The target was the pyocin activator protein PrtN from Pseudomonadota.

Target sequence: MKTEFVLLACYEKPLIPLETFCTDIMGIKLQTARNRIAAGTFPVPLTRTGSSPMVHISDAAKYIDQQRESAA

Starting nanobody (VHH), numbered sequentially along the chain: EVQLVESGGRLVRTGGSLRLSCAASGFTFSSYHIGWFRQAPGKEREVVAAIHPSSDHPWHADFVKGRFTISRDNAKNTVYLQMNSLKPEDTAVYYCAAWDIGPGYGLEFYWGQGTQVTVSS

Here is the predicted structure of the unmutated complex.
């Protein structure tokens, strides 16, 4: 089962706002994410659409798969 | 307790139609995505269609778009998959699923037992 297609079914778009990725998937506050971005330690690439940072579904899926492997 | 029971799978001819049903219990539709996956022999299970928990908005995978239609009857807590213009490639076990995206490790799934759909030439 490909996590990317499950996420596409959920969000219906290839890009997820950073805040949505933080709350739904990482379980962290947006300010925590901003701190990690500034420190160079945020775990996924960011794409900008206009003024808003976004996470591509492919990268969100990789993050989920990596976290599930580490938790095992 | 989430429980999902599929029905309606059978043998049909190419070009035929079939409707699958999934009786759901133990959750409200506002809590979970609900939808259909399929698994053909020797292949990975793949998402076919889904309904968003809060909006009742249907989504369909590209490989079934225009042929399959997911719908929901909230009064009966039942989800349907209307399958038209069936092809032999649609032969698979079809699973009803409910899932949530949660913080931490992502996806939690509840699965039905599956219903076999076979499309003959």
């Amino acid at each position: 089962m490909k996590t990317e297609f499950v996420l596409l079914a959920c969000y219906e778009k290839p890009l997820i706002p950073l805040e949505t990725f933080c709350t739904d998937i990482m379980g962290i506050k947006l300010q925590t994410a901003r701190n990690r971005i500034a420190a160079g330690t945020f775990p996924v690439p960011l794409t900008r659409t206009g003024s808003s940072p976004m996470v591509h579904i492919s990268d969100a899926a990789k993050y989920i798969d990596q976290q599930r492997e580490s938790a095992a | 307790e989430v429980q999902l029971v599929e029905s309606g799978g059978r043998l049909v001819r190419t070009g035929g139609s079939l409707r699958l049903s999934c009786a759901a219990s133990g959750f409200t539709f506002s809590s979970y995505h609900i939808g259909w996956f399929r698994q053909a022999p020797g292949k990975e299970r793949e998402v076919v269609a889904a309904i968003h928990p809060s909006s009742d908005h249907p989504w369909h995978a590209d490989f079934v778009k225009g042929r399959f239609t997911i719908s929901r009857d909230n009064a009966k807590n039942t989800v349907y998959l209307q399958m038209n213009s069936l092809k032999p490639e649609d032969t698979a076990v079809y699973y009803c699923a409910a899932w949530d995206i949660g913080p931490g490790y992502g996806l939690e799934f509840y699965w039905g037992q599956g219903t076999q759909v076979t499309v003959s030439s």

All structures and changes in binding described here were predicted by computer, not measured at the bench.

## Variant 1: W59R+I101L+G104Y

The calculation disfavored W59R+I101L+G104Y relative to the starting design. In the binder's CDR2, Trp59 had rested against target Leu8, Ala9 and Glu12. In CDR3, Ile101 had met target Cys10 and Tyr11, while Gly104 grazed Ile25 and Met26. The variant could not be placed reliably, so its contacts were unknown and no single substitution could be blamed.

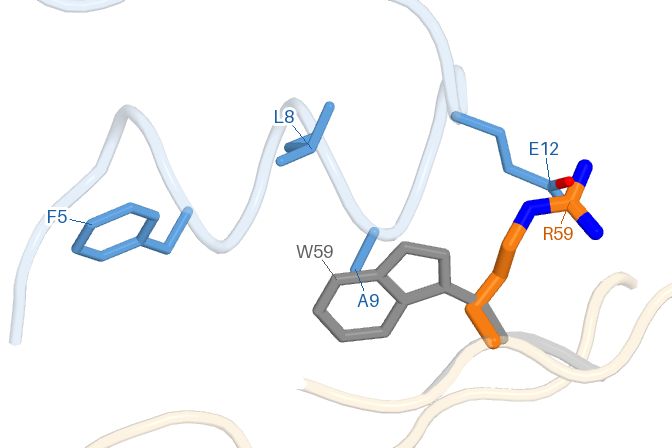
W59R overlaid on the earlier pose, with the old side chain gray, the new one orange and target Phe5, Leu8, Ala9 and Glu12 blue. The close-ups each come from a single predicted structure, whose polar contacts are dashed; only those that persist from model to model count as bonds in the text.

## Variant 2: W59F+G104I+F109K

W59F+G104I+F109K was also disfavored. It shrank the ring at binder position 59, added bulk at 104 and put a charge in place of CDR3 Phe109, which had covered target Met1 and Val6. Lysine would be expected to suit those nonpolar partners poorly, but no dependable complex emerged to show this.

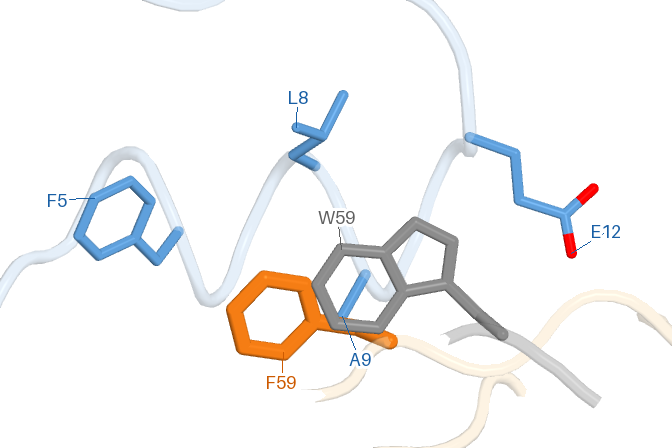
W59F beside target Phe5, Leu8, Ala9 and Glu12.

## Variant 3: L107H

On its own, the CDR3 substitution L107H was disfavored by the calculation. Binder Leu107 had leaned against target Val6, pairing two aliphatic side chains. With histidine the binding mode became uncertain, perhaps because a polar ring was a poor partner for valine.

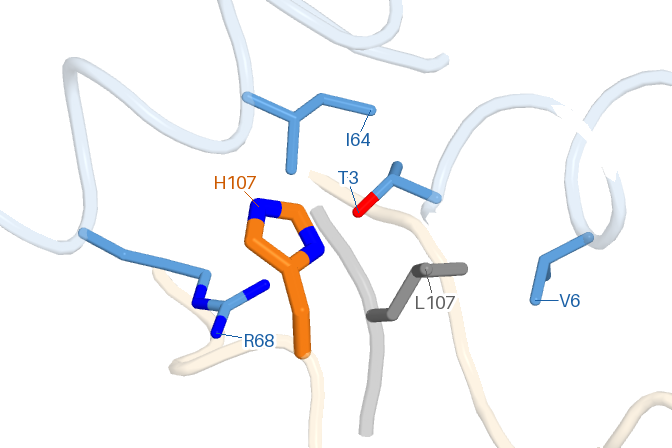
L107H near target Thr3, Val6, Ile64 and Arg68.

## Variant 4: H33M+W59Y+F109I

The calculation disfavored H33M+W59Y+F109I as well. The binder's His33, in CDR1, had touched target Cys10, and it was replaced along with the rings lying against target Ala9 and Val6. Tyrosine kept position 59 aromatic and isoleucine kept 109 nonpolar, yet the variant found no convincing position. Shape may have mattered as well as chemical class.

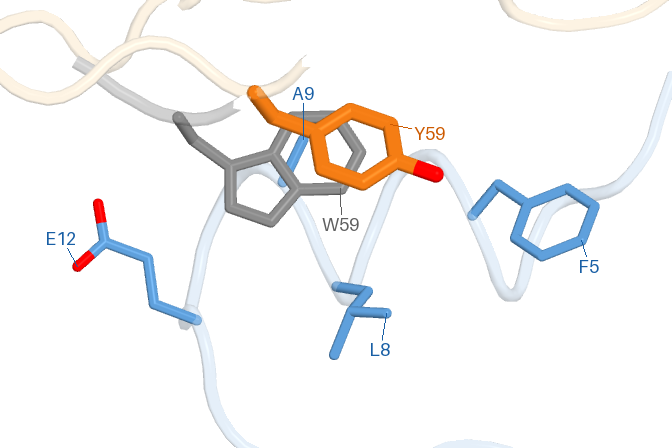
W59Y with target Phe5, Leu8, Ala9 and Glu12.

## Variant 5: H33W+D56G+G102R

H33W+D56G+G102R was disfavored against the start. Of these binder residues, only His33 had made a substantial contact, with target Cys10. Asp56 in CDR2 had no lasting partner, and Gly102 in CDR3 only brushed target Asp24 and Ile25. The modelled complex was too uncertain to separate the larger ring from the changes in charge and flexibility.

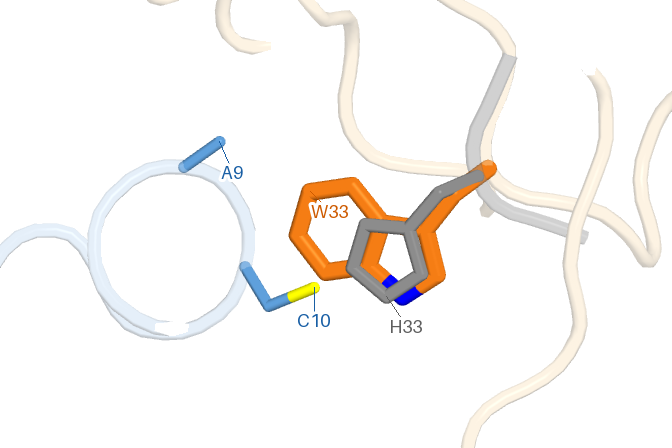
H33W superimposed on the earlier pose, by target Ala9 and Cys10.

## Variant 6: G106A

G106A, which added a methyl group to CDR3, was disfavored by the calculation. Binder Gly106 had no consistent target contact and the variant had no reliable placement, so contacts did not explain the result. Possibly the loop needed a backbone conformation that glycine adopts more easily.

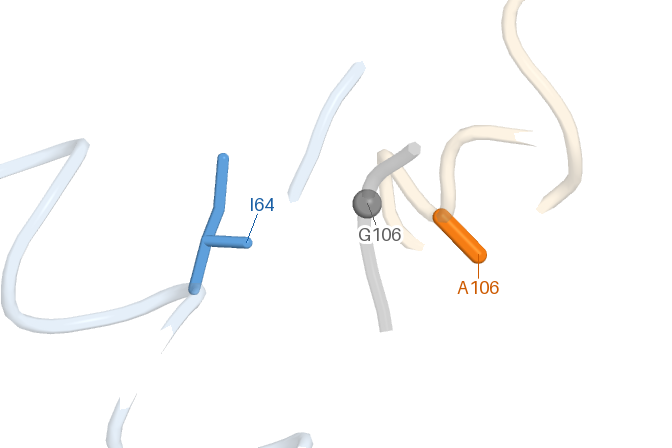
G106A laid onto the earlier pose, with target Ile64.

## Variant 7: I101F

The calculation disfavored I101F, leaving the start as the running best. The binder's branched Ile101 had fitted against target Cys10 and Tyr11. Phenylalanine, also hydrophobic but larger and flatter, left the docking unresolved, which suggested that extra nonpolar surface was not enough here.

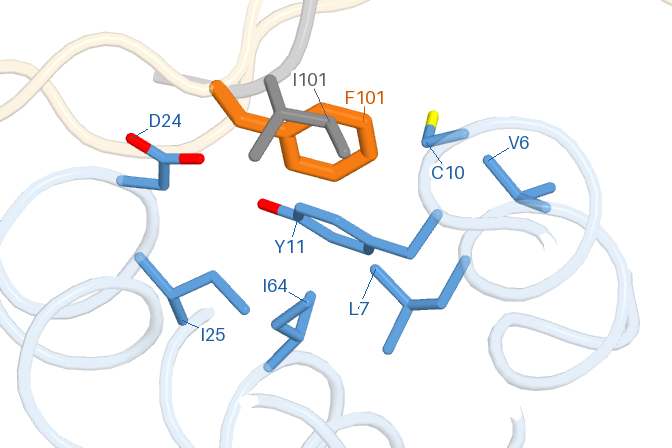
I101F among target Val6, Leu7, Cys10, Tyr11, Asp24, Ile25 and Ile64.

## Variant 8: H33Y

H33Y was strongly favored by the calculation and became the running best. Binder Tyr33 kept the contact with target Cys10 and added a hydrogen bond to its backbone. His52 in the binder's CDR2 also engaged, touching target Cys10 and hydrogen bonding to Glu12 and the Ala9 backbone, while binder Tyr105 left target Gln67. Tyrosine's longer reach and hydroxyl group may have seated CDR1 and CDR2 together.

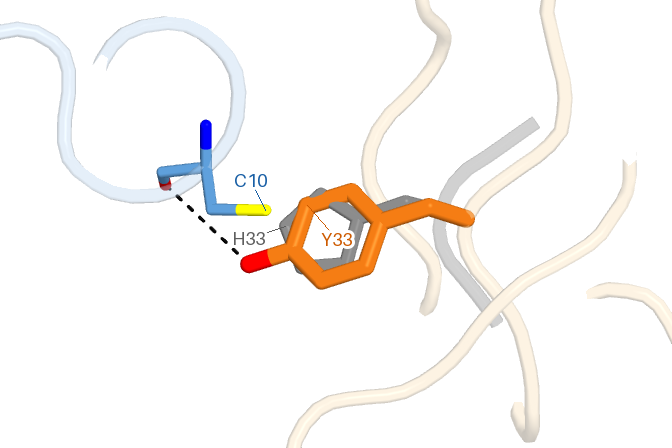
H33Y next to target Cys10.

## Variant 9: I34M+H52N+Y105L

Made on the Tyr33 design, I34M+H52N+Y105L was strongly disfavored. The binder's Ile34, in CDR1, had no stable target contact, and Tyr105, in CDR3, had lain against target Ala71. Losing the hydrogen bonds from binder His52 to target Ala9 and Glu12 was a plausible cause, but without a trustworthy complex, an indirect effect of Met34 remained possible too.

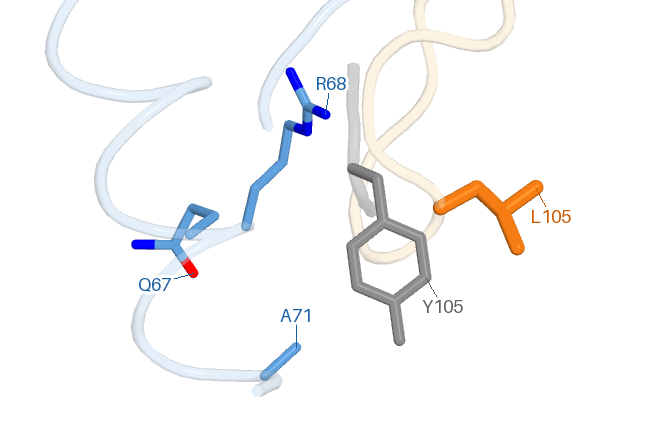
Y105L beside target Gln67, Arg68 and Ala71.

## Variant 10: Y33W

The calculation disfavored Y33W. Binder Trp33 still touched target Cys10, but the hydrogen bond to that backbone disappeared, as did the contacts of binder His52 with target Ala9, Cys10 and Glu12. Since histidine and tryptophan both fell short of tyrosine, the advantage probably came from the phenol's shape and hydroxyl position, more than from aromatic bulk.

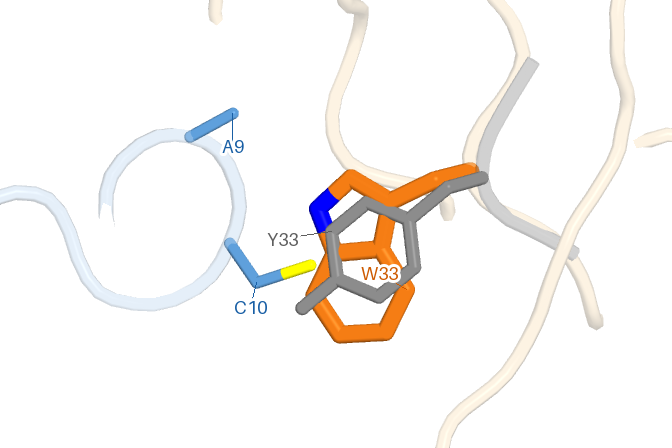
Y33W with target Ala9 and Cys10.

## Variant 11: Y33V+W59M+I101Y

Y33V+W59M+I101Y was disfavored relative to the running best. Binder Val33 touched target Ala9 and Cys10 without tyrosine's hydrogen bond, and Met59 exchanged target Glu12 for Phe5. Binder position 101 left target Cys10 and Tyr11 for Leu7, Ile25 and Ile64, keeping Asp24.

The whole nanobody shifted. It gained contacts, including a hydrogen bond from its Ser55 to target Glu12, but framework Phe37 lost target Met1 and Val6, and framework Glu44 lost its bond to the Met1 backbone. The gains apparently did not repay the losses.

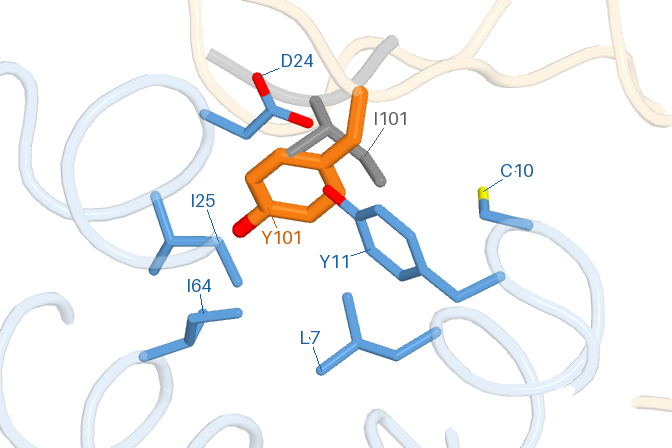
I101Y amid target Leu7, Cys10, Tyr11, Asp24, Ile25 and Ile64.

## Variant 12: I34M+H57R+G102R

The calculation heavily disfavored I34M+H57R+G102R. The binder's His57, in CDR2, had hydrogen bonded to target Glu12, whereas Gly102 had only skimmed target Asp24 and Ile25. Arginines might have suited these acidic neighbors, but no clear binding mode resulted. As in variant 9, I34M altered a position that usually faces the nanobody's core, making it a suspect, though it was never tested alone.

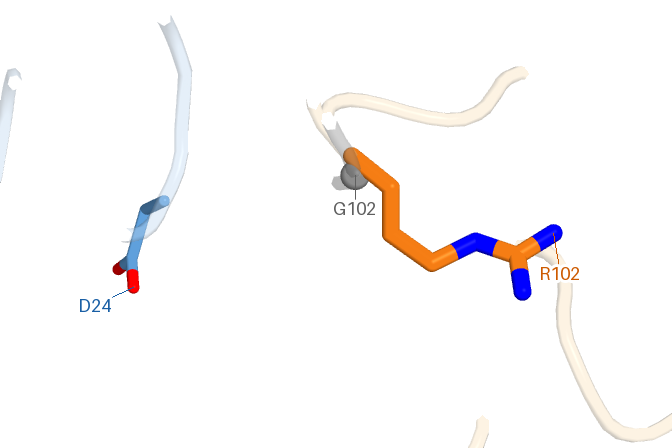
G102R near target Asp24.

## Variant 13: W59Y+G104L+L107Y

W59Y+G104L+L107Y was disfavored by a wide margin. It reduced the binder's ring over target Leu8, Ala9 and Glu12 and enlarged two CDR3 residues: Gly104, at the edge of target Ile25 and Gln67, and Leu107, against target Val6. Crowding was one possible reason, although the new arrangement could not be predicted with confidence.

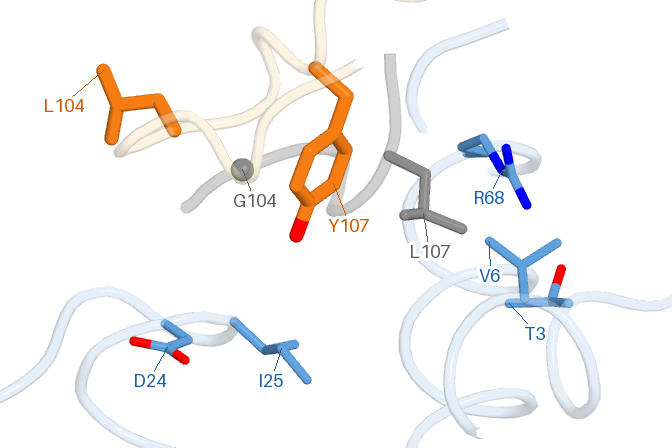
L107Y and G104L overlaid on the earlier pose, with target Thr3, Val6, Asp24, Ile25 and Arg68.

## Variant 14: Y105L

Y105L alone was neither favored nor disfavored, and it was not kept. Binder Tyr105 had touched target Ala71, whereas Leu105 hydrogen bonded through its backbone to target Arg68. The ring thus seemed dispensable, which pointed to H52N or I34M as the likelier problem in variant 9.

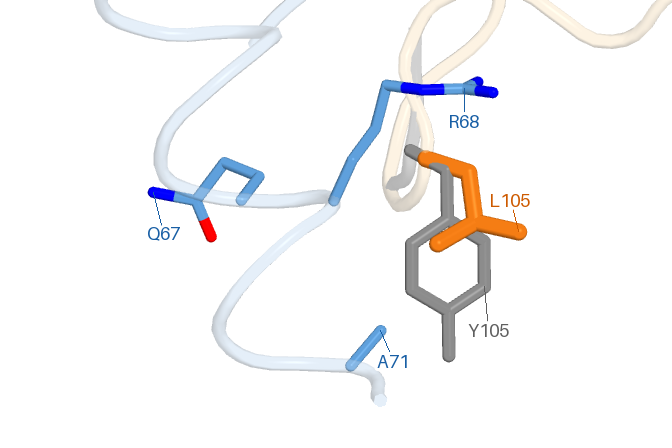
Y105L alongside target Gln67, Arg68 and Ala71.

## Variant 15: Y33Q+P103Q+G106D

The calculation strongly disfavored Y33Q+P103Q+G106D. The binder gave up the tyrosine bonded to target Cys10, the CDR3 proline resting on target Gly27 and the glycine grazing target Ile64. Proline and glycine both shape loops, so CDR3 may have been disturbed along with the CDR1 contact, but the complex was too poorly defined to tell.

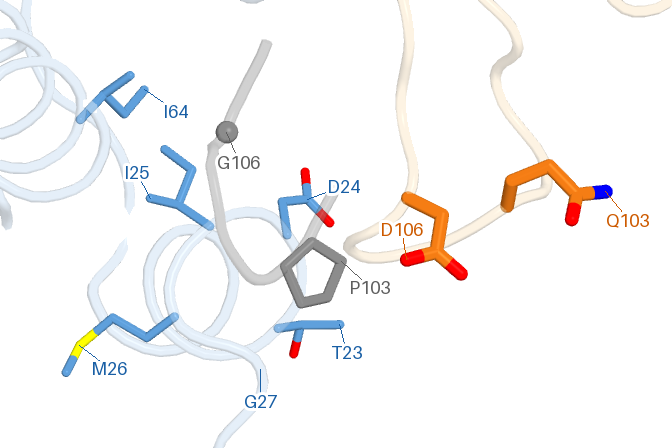
P103Q and G106D laid onto the earlier pose, with target Thr23 through Gly27 and Ile64.

## Variant 16: H57R+D100V+G102R

H57R+D100V+G102R was favored by the calculation, and all three substitutions joined H33Y in the running best. Binder Arg57 lay against target Glu12 and formed a salt bridge where histidine had made a hydrogen bond. In CDR3, Val100, like the aspartate before it, had no regular partner, and Arg102 only brushed target Asp24 and Ile25.

Nearby, binder Ile101 traded target Asp24 for Ile25, Gly104 formed a backbone-to-backbone hydrogen bond with that same Ile25, and Pro103 left target Gly27. Framework Val47 also reached target Ala9. The charge pair and the resettled loop were both plausible contributors. However, variant 12 had carried the same arginines, so their effect apparently depended on keeping Ile34, gaining Val100, or both.

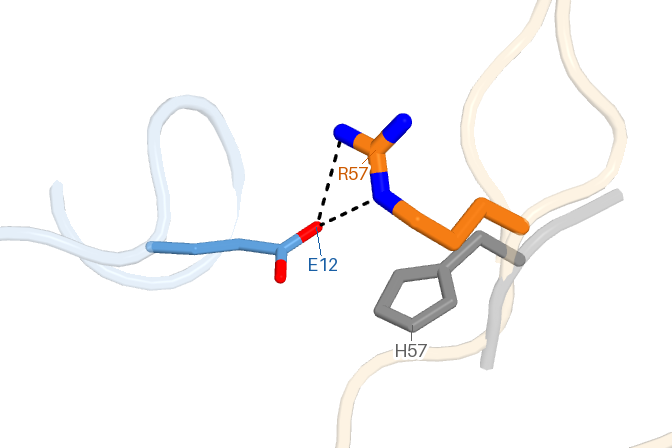
H57R beside target Glu12.

## Variant 17: W59M+W99Y+F109V

Against the new running best, W59M+W99Y+F109V was strongly disfavored. Each substitution shrank a large binder aromatic: Trp59 on target Ala9 and Glu12, CDR3 Trp99 on target Val6 and Cys10, and Phe109 on target Met1 and Val6. No credible placement remained, perhaps because too much of the nonpolar surface covering this helix was removed.

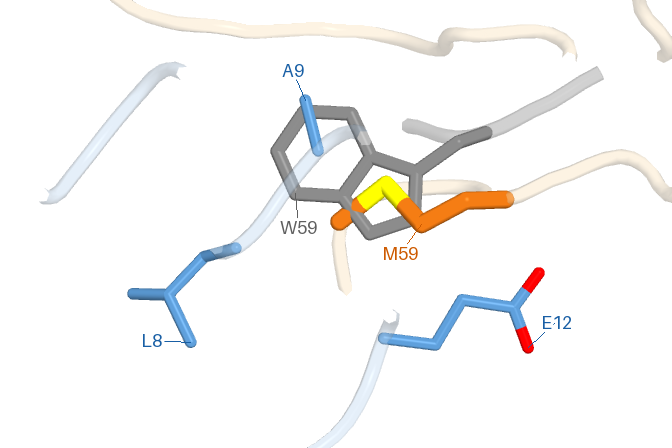
W59M with target Leu8, Ala9 and Glu12.

## The overall best design

The best design was variant 16, carrying H33Y+H57R+D100V+G102R. The calculation strongly favored it over the start, and its interface was predicted with moderate confidence.

Final sequence: EVQLVESGGRLVRTGGSLRLSCAASGFTFSSYYIGWFRQAPGKEREVVAAIHPSSDRPWHADFVKGRFTISRDNAKNTVYLQMNSLKPEDTAVYYCAAWVIRPGYGLEFYWGQGTQVTVSS

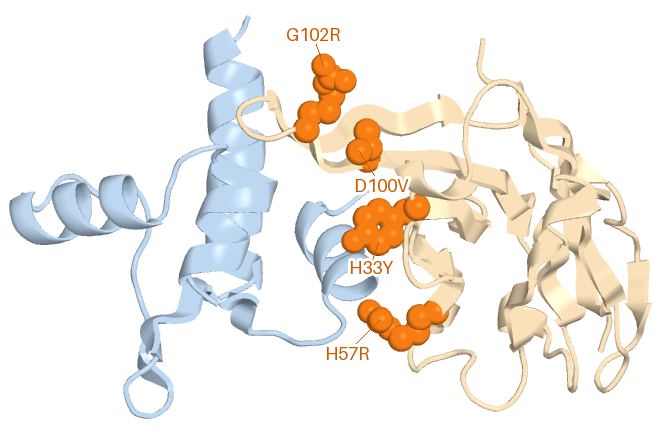
The whole final complex, with the target pale blue, the binder pale orange and the side chains that differ from the start as orange spheres.

The predictions favored a binder that covered the target's N-terminal residues and first helix with large nonpolar side chains: Trp59, Trp99, Ile101, Leu107 and Phe109, supported by framework Phe37, Val47 and Trp111. Around target Ala9 to Glu12, they favored well-placed polar groups. Tyrosine at binder position 33 had the clearest support, although in the final model it only lay against target Cys10, with binder His52 supplying the hydrogen bonds to that stretch of backbone. Binder Arg57, opposite target Glu12, was favored only in combination with Val100 and Arg102.

The predictions disfavored histidine at binder position 107, phenylalanine at 101, tryptophan in place of Tyr33 and even alanine at 106. With less certainty, because the substitutions came in groups, they also argued against shrinking the interface aromatics, enlarging Gly104 or replacing Ile34 or His52.